User: The target is a DUF306 domain-containing protein from Leucobacter.

Target sequence: MNRSLRVLALSAALTGLLAFSACSSGDASVVGAWGAPDTRGEPSLVFEQDGSYSGNDGCNNVGGRWSEDGDSIDLGNMHSTLMYCEGVDTWLGLARSAELSGDTLTLLDEDGGEIGTLQRADG

Starting nanobody, numbered sequentially along the chain: QVQLQESGGGLVQPGGSLRLSCAASGSISSLSLMGWYRQAPGKQRELVAAIFKSGRTLYADSVKGRFTISRDNAKNTVYLQMNSLKPEDTAVYYCTARASGAAEQYWGQGTQVTVSS

In silico complex, binder last:
Amino acid sequence: MNRSLRVLALSAALTGLLAFSACSSGDASVVGAWGAPDTRGEPSLVFEQDGSYSGNDGCNNVGGRWSEDGDSIDLGNMHSTLMYCEGVDTWLGLARSAELSGDTLTLLDEDGGEIGTLQRADG
Amino acid sequence: QVQLQESGGGLVQPGGSLRLSCAASGSISSLSLMGWYRQAPGKQRELVAAIFKSGRTLYADSVKGRFTISRDNAKNTVYLQMNSLKPEDTAVYYCTARASGAAEQYWGQGTQVTVSS
Repeated sequence: MNRSLRVLALSAALTGLLAFSACSSGDASVVGAWGAPDTRGEPSLVFEQDGSYSGNDGCNNVGGRWSEDGDSIDLGNMHSTLMYCEGVDTWLGLARSAELSGDTLTLLDEDGGEIGTLQRADG
Repeated sequence: QVQLQESGGGLVQPGGSLRLSCAASGSISSLSLMGWYRQAPGKQRELVAAIFKSGRTLYADSVKGRFTISRDNAKNTVYLQMNSLKPEDTAVYYCTARASGAAEQYWGQGTQVTVSS
């Protein structure tokens, strides 16, 4: 076993660039639920494998289509009614893209500014 | 902090026109959303129109075809051209803006629009 690992390591040293090409950052998928989908007044999103998403910004139903663009998630032009709800911060409705890191989804506006985060729901 | 100042409200007869303006001032780096909400007596505040920095617009169904929202990003100013005004458009009109990067949503003090024969 140590001989095979050393031979593979020497081969990997000669092809050490293969380790870079085999290294994937895609250990987690955005597909699934984020935030508090069953809690009134709290933001949530659900991403589907078919490229759709839906959710609620705490006040409005939201949704659209998503795709991956490099290390980020493009949310497109999220539809929302932009209704006013007293005491509810509806920041999610301004999201244009997202970045996934483990169990945290970071939402960004059109200027790339972070507007909030959602935690992965029951998984 | 961002301050919003509305202007252009007033009294007008049915079928008339008004143009509202709202200028943002203060510590502004970028405004991702600007828009107008209105509140009639005894009613909840409702969306009239909104415009994103990109120029994408949203309108309430009740004003589509009659109202036009626009913005001047260099001046941090949003405009609402209101044509074919109806008595049902009578309300206090509030300017709103949201800064990039999850800053607060800001509100103006409101301007009265009254449509009465």

All structures and binding effects here are computational predictions, with no experimental measurements behind them.

The first round is Ser32His, in the binder's CDR1. Is it beneficial, detrimental or neutral?

Advisor: It is predicted to be strongly detrimental. Ser32 only grazes the target's Leu94 and Asp109, and with histidine there the binder cannot be placed reliably on the target. A rigid, polar ring may fit this spot poorly. The starting design stays.

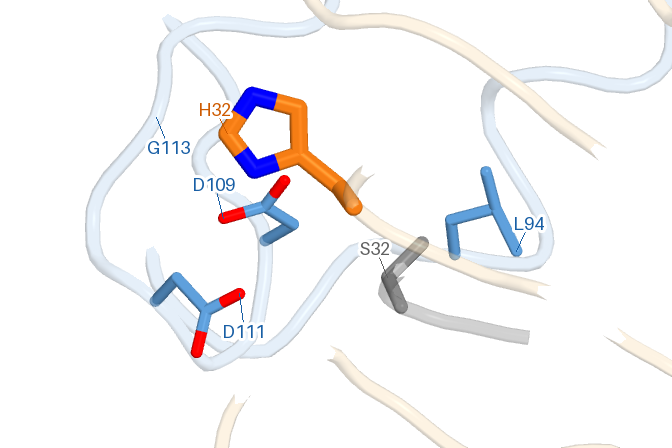
Ser32His near target Leu94, Asp109, Asp111 and Gly113, with the old side chain gray, the new one orange and the target's residues blue. Dashes in these pictures mark polar contacts in a single prediction; only those that persist from model to model count as bonds in the text.

User: How would you characterise the binding outcome of Ser32Leu?

Advisor: Predicted binding improves. Where serine hardly reached the target, leucine rests against its Asp109 and Glu110. Even acidic side chains have carbon stems that a nonpolar neighbour can cover, and this seems to outweigh the loss of hydrogen bonds from binder Ser54 to target Glu110 and from binder Ser100 to target Asp111. This becomes the best design so far.

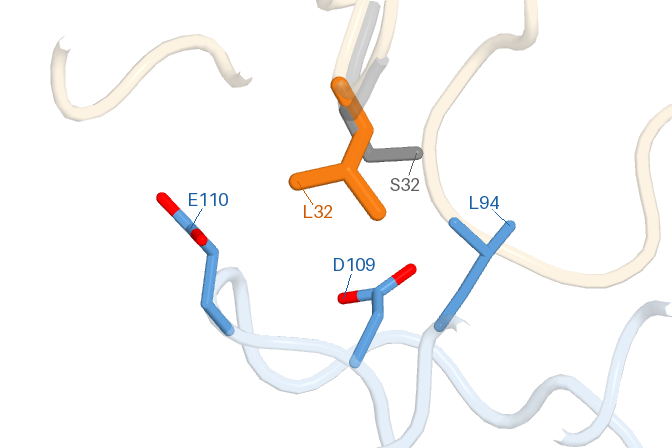
Ser32Leu with target Leu94, Asp109 and Glu110.

User: Does Ala102Ser, in CDR3, leave the binder's affinity intact?

Advisor: Predicted affinity actually increases. Ala102 makes a backbone hydrogen bond with target Glu114, whereas serine only brushes Glu114 and Ile115. The gains lie nearby: binder Ala103 settles against target Trp91 and Ile115, and binder Arg98 trades its contact with Trp91 for a hydrogen bond to target Thr90. The loop probably sits better as a whole, and Ser102 is carried forward with Leu32.

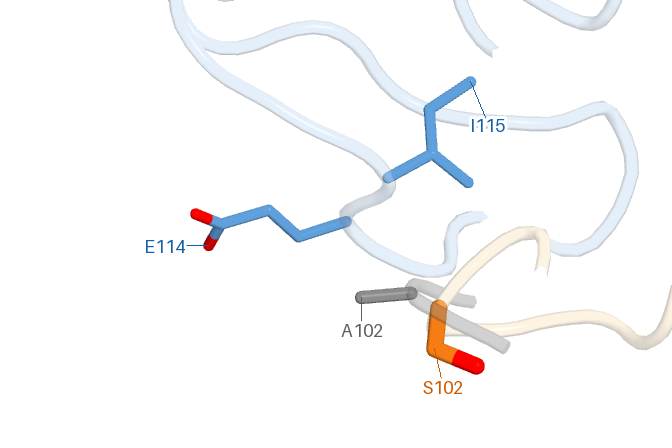
Ala102Ser with target Glu114 and Ile115.

User: Does Leu58Arg, in CDR2, favour or disfavour binding?

Advisor: It strongly disfavours binding in the prediction. Leu58 lies against target Thr81 and Leu82, and the arginine variant has no dependable bound arrangement. A long, charged side chain is likely a poor substitute on this largely nonpolar patch, so Leu58 stays.

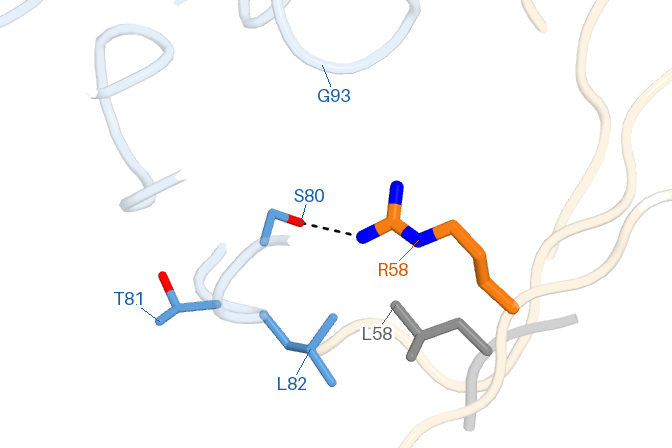
Leu58Arg with target Ser80, Thr81, Leu82 and Gly93.

User: How do Arg98Gln and Gly101Asn together, both in CDR3, alter recognition of the target?

Advisor: Predicted recognition worsens sharply. Arg98 forms a salt bridge with target Asp89, hydrogen-bonds to Thr90 and leans on Leu94, while the backbone of Gly101 bonds to target Asp109. With both replaced, no trustworthy complex emerges. Losing the charge or crowding the loop could each be responsible, and this round cannot separate them. Neither is kept.

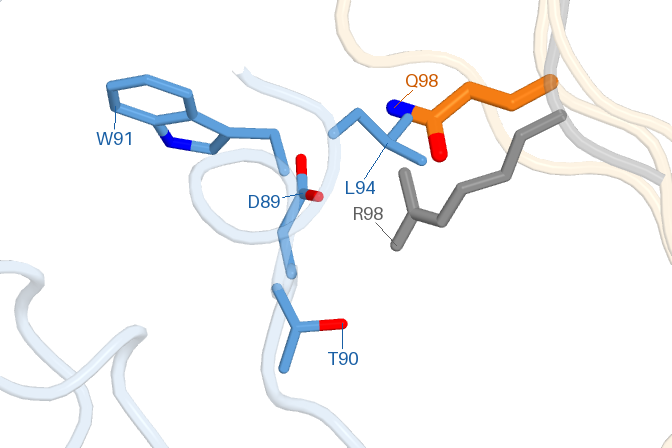
Arg98Gln with target Asp89, Thr90, Trp91 and Leu94.

User: True or false: Ser100Thr, in CDR3, would cost the binder some of its binding.

Advisor: True, a great deal of predicted binding is lost. Threonine keeps serine's hydrogen bond to target Asp109, though binder Arg98 loses its bond to target Thr90. The extra methyl group may strain the loop, but the contacts do not explain so large a drop. Ser100 stays.

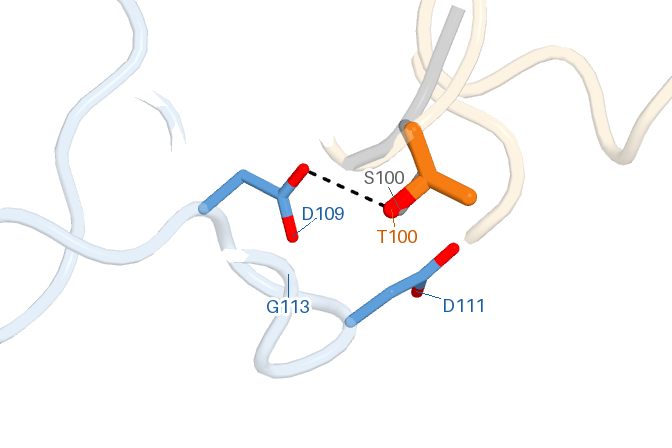
Ser100Thr with target Asp109, Asp111 and Gly113.

User: Which label fits Leu32Met with Ser102Gly: beneficial, detrimental or neutral?

Advisor: Detrimental, by a wide predicted margin. Methionine keeps leucine's contacts with target Leu94 and Asp109 but not Glu110, and Gly102 has no lasting contact with the target. Binder Phe52 and Ser54 gain contacts, while the links from binder Leu58, Arg98 and Ala103 to target Thr81, Thr90 and Trp91, respectively, disappear. Either mutation could be behind this shift, and both are dropped.

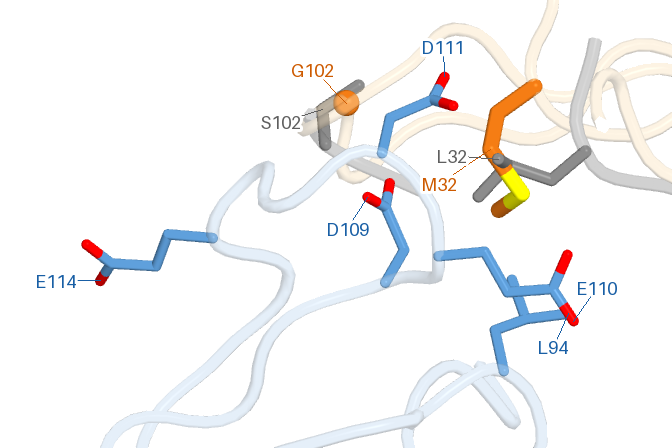
Leu32Met and Ser102Gly with target Leu94, Asp109, Glu110, Asp111 and Glu114.

User: What is the binding outcome of Ser102Lys?

Advisor: Predicted binding is essentially unchanged. Like serine, lysine only skims target Glu114, forming no salt bridge, and it loses the faint touch on Ile115. Binder Arg56 comes close to the like-charged target Arg96, and binder Arg98 loses its bond to target Thr90, so that bond appears dispensable. Position 102 seems to have room for a long polar side chain, but Ser102 stays.

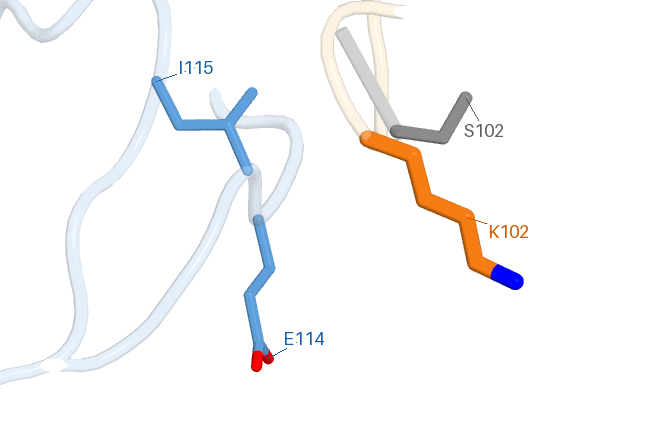
Ser102Lys with target Glu114 and Ile115.

User: Is affinity preserved with Leu32Lys plus Lys53Arg, in CDR2?

Advisor: No, predicted affinity drops steeply. Leu32 covers target Leu94, Asp109 and Glu110, and Lys53 makes a salt bridge with target Asp111. The double mutant cannot be positioned with any certainty. Positive side chains might seem suited to this acidic loop, but shape may matter as much as charge. The blame cannot be divided, and neither mutation is kept.

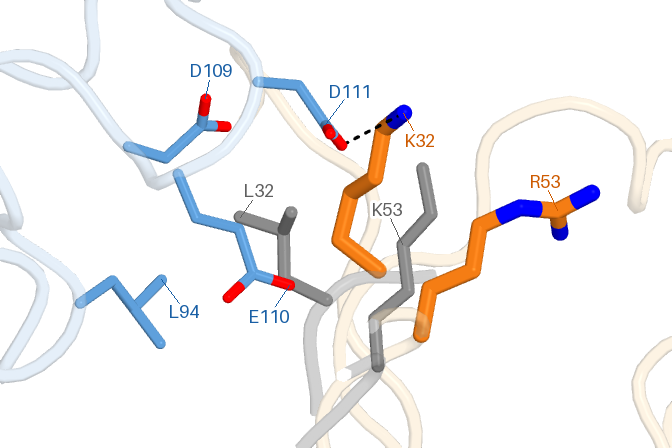
Leu32Lys and Lys53Arg with target Leu94, Asp109, Glu110 and Asp111.

User: Does Leu32Pro favour binding or disfavour it?

Advisor: It is predicted to do neither. Proline swaps leucine's firmer contacts for light ones with target Asp109, Glu110 and Asp111. Its compact, nonpolar ring may compensate by stiffening CDR1, though the contacts alone do not show why it keeps pace. Leu32 remains in the best design so far.

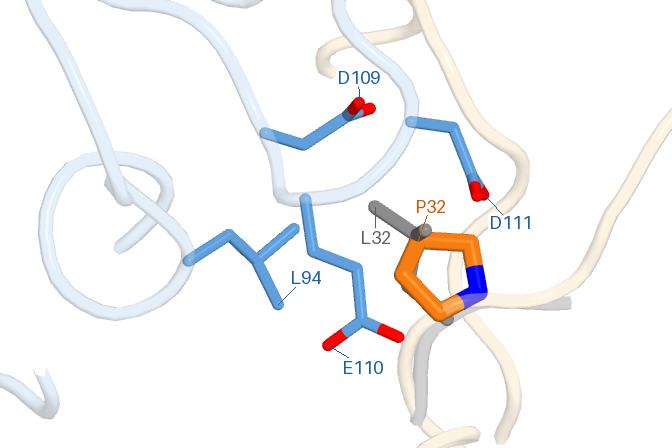
Leu32Pro with target Leu94, Asp109, Glu110 and Asp111.

User: How does Gly101Ser change the way the binder recognises the target?

Advisor: Modelled recognition becomes much worse. Gly101 hydrogen-bonds to target Asp109 through its backbone, and with serine no convincing binding mode is found. Glycine permits close approaches and backbone angles that other residues resist, so even a small side chain may be too much here. Gly101 stays.

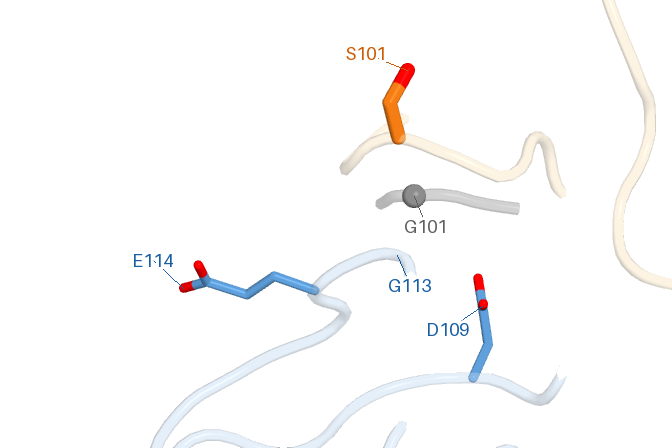
Gly101Ser with target Asp109, Gly113 and Glu114.

User: True or false: Leu58Tyr would cost the binder some binding.

Advisor: True, predicted binding is lost. Tyrosine still touches target Leu82 and adds a hydrogen bond to the backbone of target Met78, but gives up leucine's contact with Thr81. The close aliphatic fit seems worth more than the new bond, and Leu58 is retained.

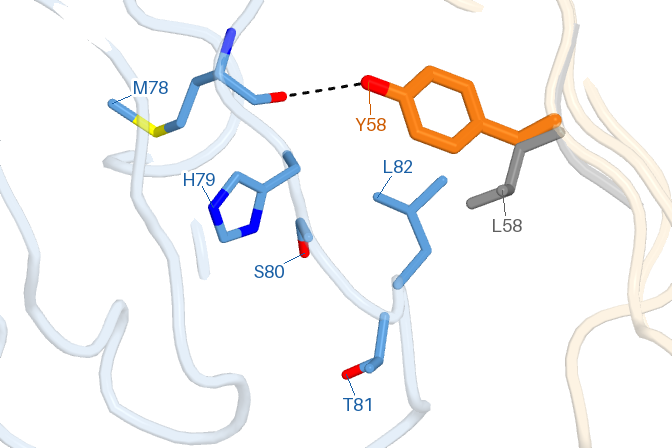
Leu58Tyr with target Met78, His79, Ser80, Thr81 and Leu82.

User: Is Arg56Asn in CDR2, combined with Ala103Gly in CDR3, beneficial, detrimental or neutral?

Advisor: The pair is predicted to be beneficial. Both direct contacts get lighter: Asn56 just reaches target Asn77, which arginine lay against, and Gly103 grazes target Leu94 and Ile115, where alanine sat against Trp91 and Ile115. Meanwhile, binder Ser100 regains its hydrogen bond to target Asp111. A more pliable CDR3 or less positive charge near target Arg96 might help, but neither mutation can be credited alone. Both join the best design so far.

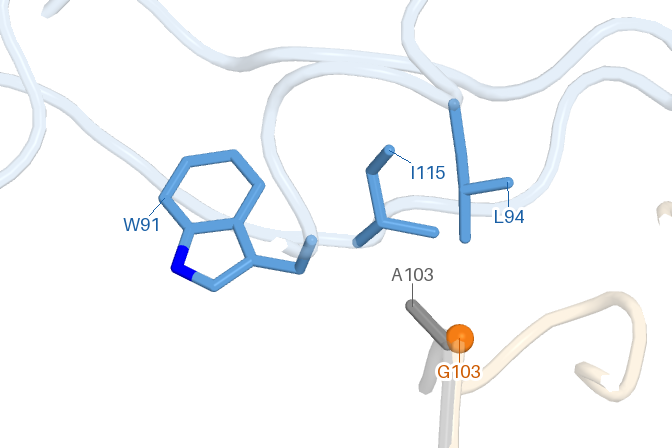
Ala103Gly with target Trp91, Leu94 and Ile115.

User: How would you describe binding after Ser54Gly and Asn56Arg, both in CDR2?

Advisor: Computed binding is about the same. Position 54 only brushes target Glu110 with either residue. The restored Arg56 lies against target Asn77 again but also sits near Arg96, so contact and repulsion may cancel. Neither position looks critical, although the mutations could mask each other. Ser54 and Asn56 stay.

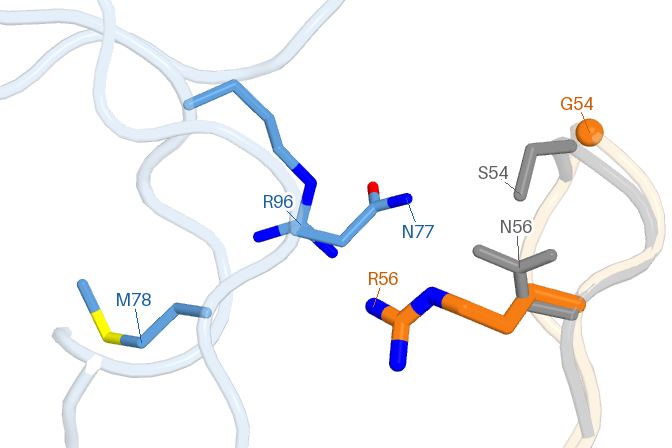
Asn56Arg and Ser54Gly with target Asn77, Met78 and Arg96.

User: Does Arg98Ser leave affinity intact?

Advisor: No, predicted affinity falls heavily, and the variant has no reliable placement on the target. Serine is too short and lacks the charge to reproduce arginine's salt bridge with target Asp89, its bond to Thr90 and its contact with Leu94. With only this residue changed, the result points to Arg98 as an anchor, and it stays.

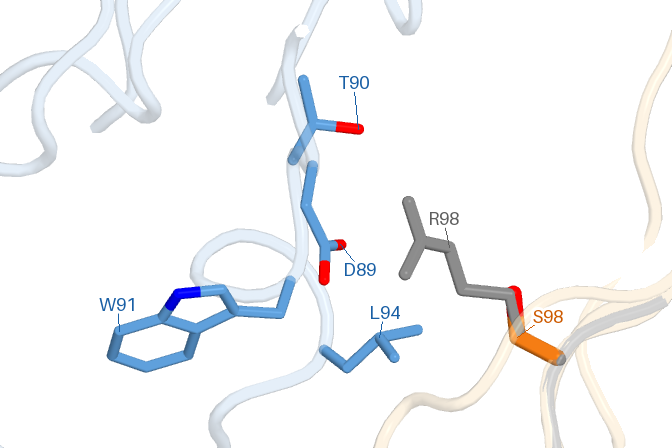
Arg98Ser laid onto the earlier design's pose, with target Asp89, Thr90, Trp91 and Leu94.

User: Does Leu32Tyr work for or against binding?

Advisor: It is predicted to work strongly against it. Leucine now fits against target Leu94 and Asp109, whereas tyrosine leaves the bound arrangement uncertain. Together with the histidine result, this suggests that the site accommodates compact nonpolar side chains better than flat aromatic rings. Leu32 is kept.

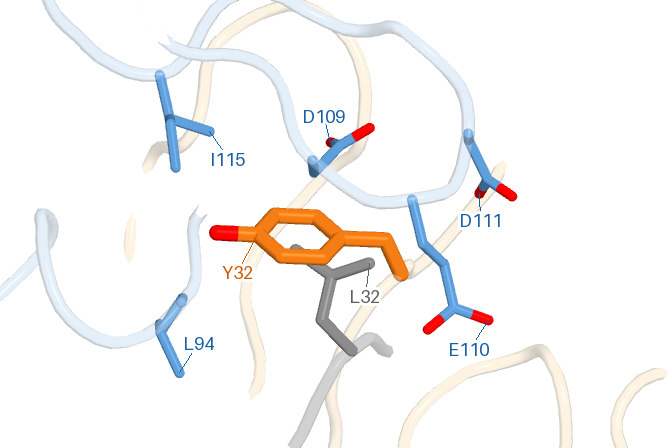
Leu32Tyr with target Leu94, Asp109, Glu110, Asp111 and Ile115.

User: What does Lys53Asn do to recognition?

Advisor: Predicted recognition worsens greatly. Lysine lies along target Glu110 and forms a salt bridge with Asp111, while asparagine offers a backbone hydrogen bond to Glu110 and an uncharged bond to Asp111. Binder Leu32, Phe52 and Ser54 gain contacts, but binder Ser30, Leu33 and Leu58 lose theirs with target Asp111, Leu94 and Thr81, respectively. Lysine's reach and charge probably help align the wider interface, so it stays.

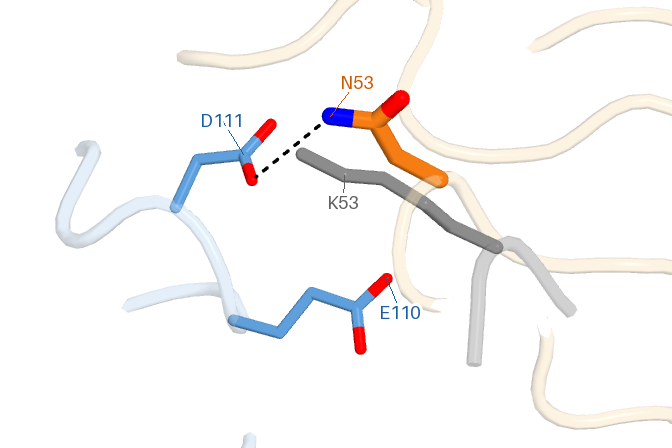
Lys53Asn with target Glu110 and Asp111.

User: True or false: Ser54His with Leu58Tyr would cost some binding.

Advisor: True, and the predicted loss is large. Ser54 lightly touches target Glu110 and Leu58 rests on target Thr81 and Leu82, but with both replaced no credible complex is modelled. Tyrosine alone was already unfavourable in an earlier design. Histidine may add crowding, though its share is not isolated. Both are discarded.

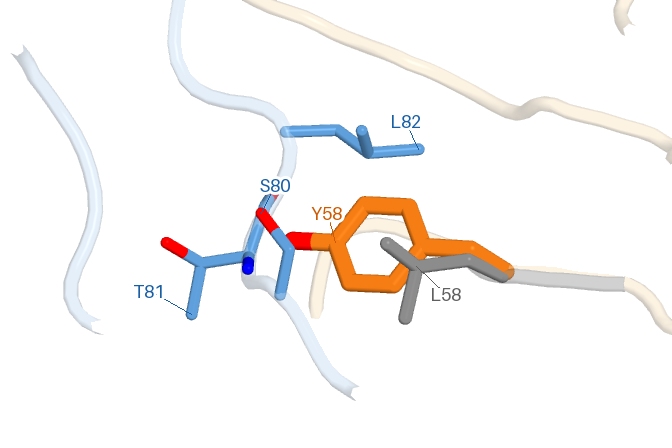
Leu58Tyr laid onto the earlier design's pose, with target Ser80, Thr81 and Leu82.

User: Is Leu32Phe with Ser102Gly beneficial, detrimental or neutral?

Advisor: It is predicted to be very detrimental. Phenylalanine keeps leucine's contacts with target Leu94 and Asp109, and Gly102 replaces a faint touch on target Ile115 with a backbone hydrogen bond to Glu114. Binder Lys53 and Ser54 gain hydrogen bonds to target Glu110, but Lys53 no longer lies along it, and binder Leu58 and Arg98 lose their links to target Thr81 and Thr90. The ring, the glycine or both may unsettle the fit, and neither is adopted.

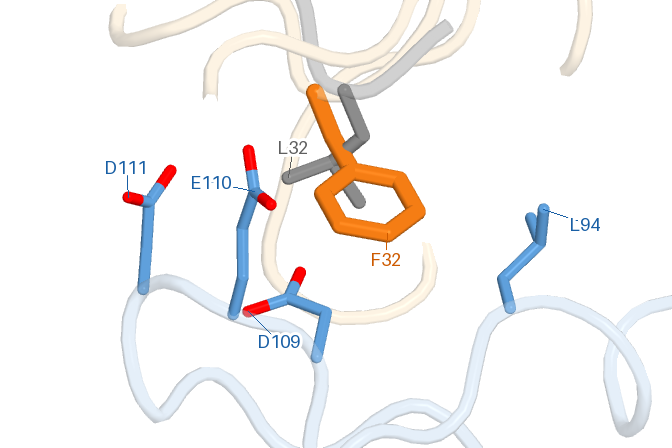
Leu32Phe with target Leu94, Asp109, Glu110 and Asp111.

User: Which design is best overall?

Advisor: The one carrying Ser32Leu, Ala102Ser, Arg56Asn and Ala103Gly. It is predicted to bind far better than the starting nanobody, with a confidently modelled interface.

Final sequence: QVQLQESGGGLVQPGGSLRLSCAASGSISSLLLMGWYRQAPGKQRELVAAIFKSGNTLYADSVKGRFTISRDNAKNTVYLQMNSLKPEDTAVYYCTARASGSGEQYWGQGTQVTVSS

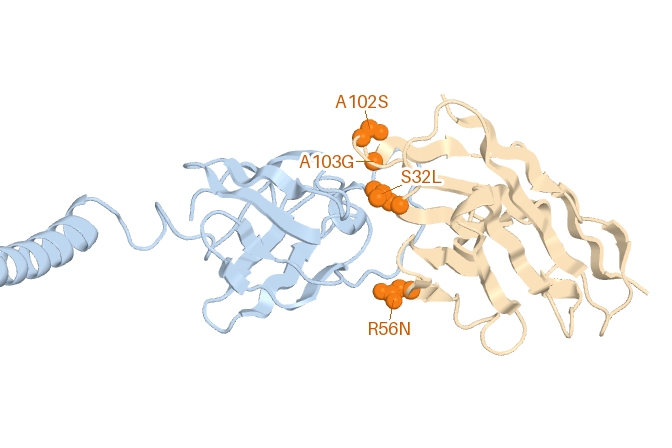
The whole final complex, with the target pale blue, the binder pale orange and the side chains that differ from the start as orange spheres.

User: What does this target want from a binder?

Advisor: The predictions favour precisely placed positive charges, with lysine at binder position 53 for target Asp111 and arginine at 98 for target Asp89. They also favour small residues along the target's acidic loop, where binder Ser30 and Ser100 bond to Asp111 and the backbone of Gly101 bonds to Asp109.

For nonpolar contact, they favour leucine at binder position 32, against target Leu94 and Asp109, with proline comparable, and leucine at 58, against target Thr81 and Leu82. Binder Leu33 also meets target Leu94, Phe52 meets Leu82, and the framework residues Tyr37, Arg45 and Trp107 surround target Tyr84, with Tyr37 bonding to the backbone of Leu82. None of those supporting residues was varied.

Binder positions 54, 56 and 102 appear more permissive, and glycine at 103 is favoured alongside Asn56. The predictions argue against aromatic rings at 32, arginine or tyrosine at 58, larger side chains at 100 or 101, and short neutral replacements at 53 or 98. They favour preserving this fit over adding hydrogen bonds at its expense.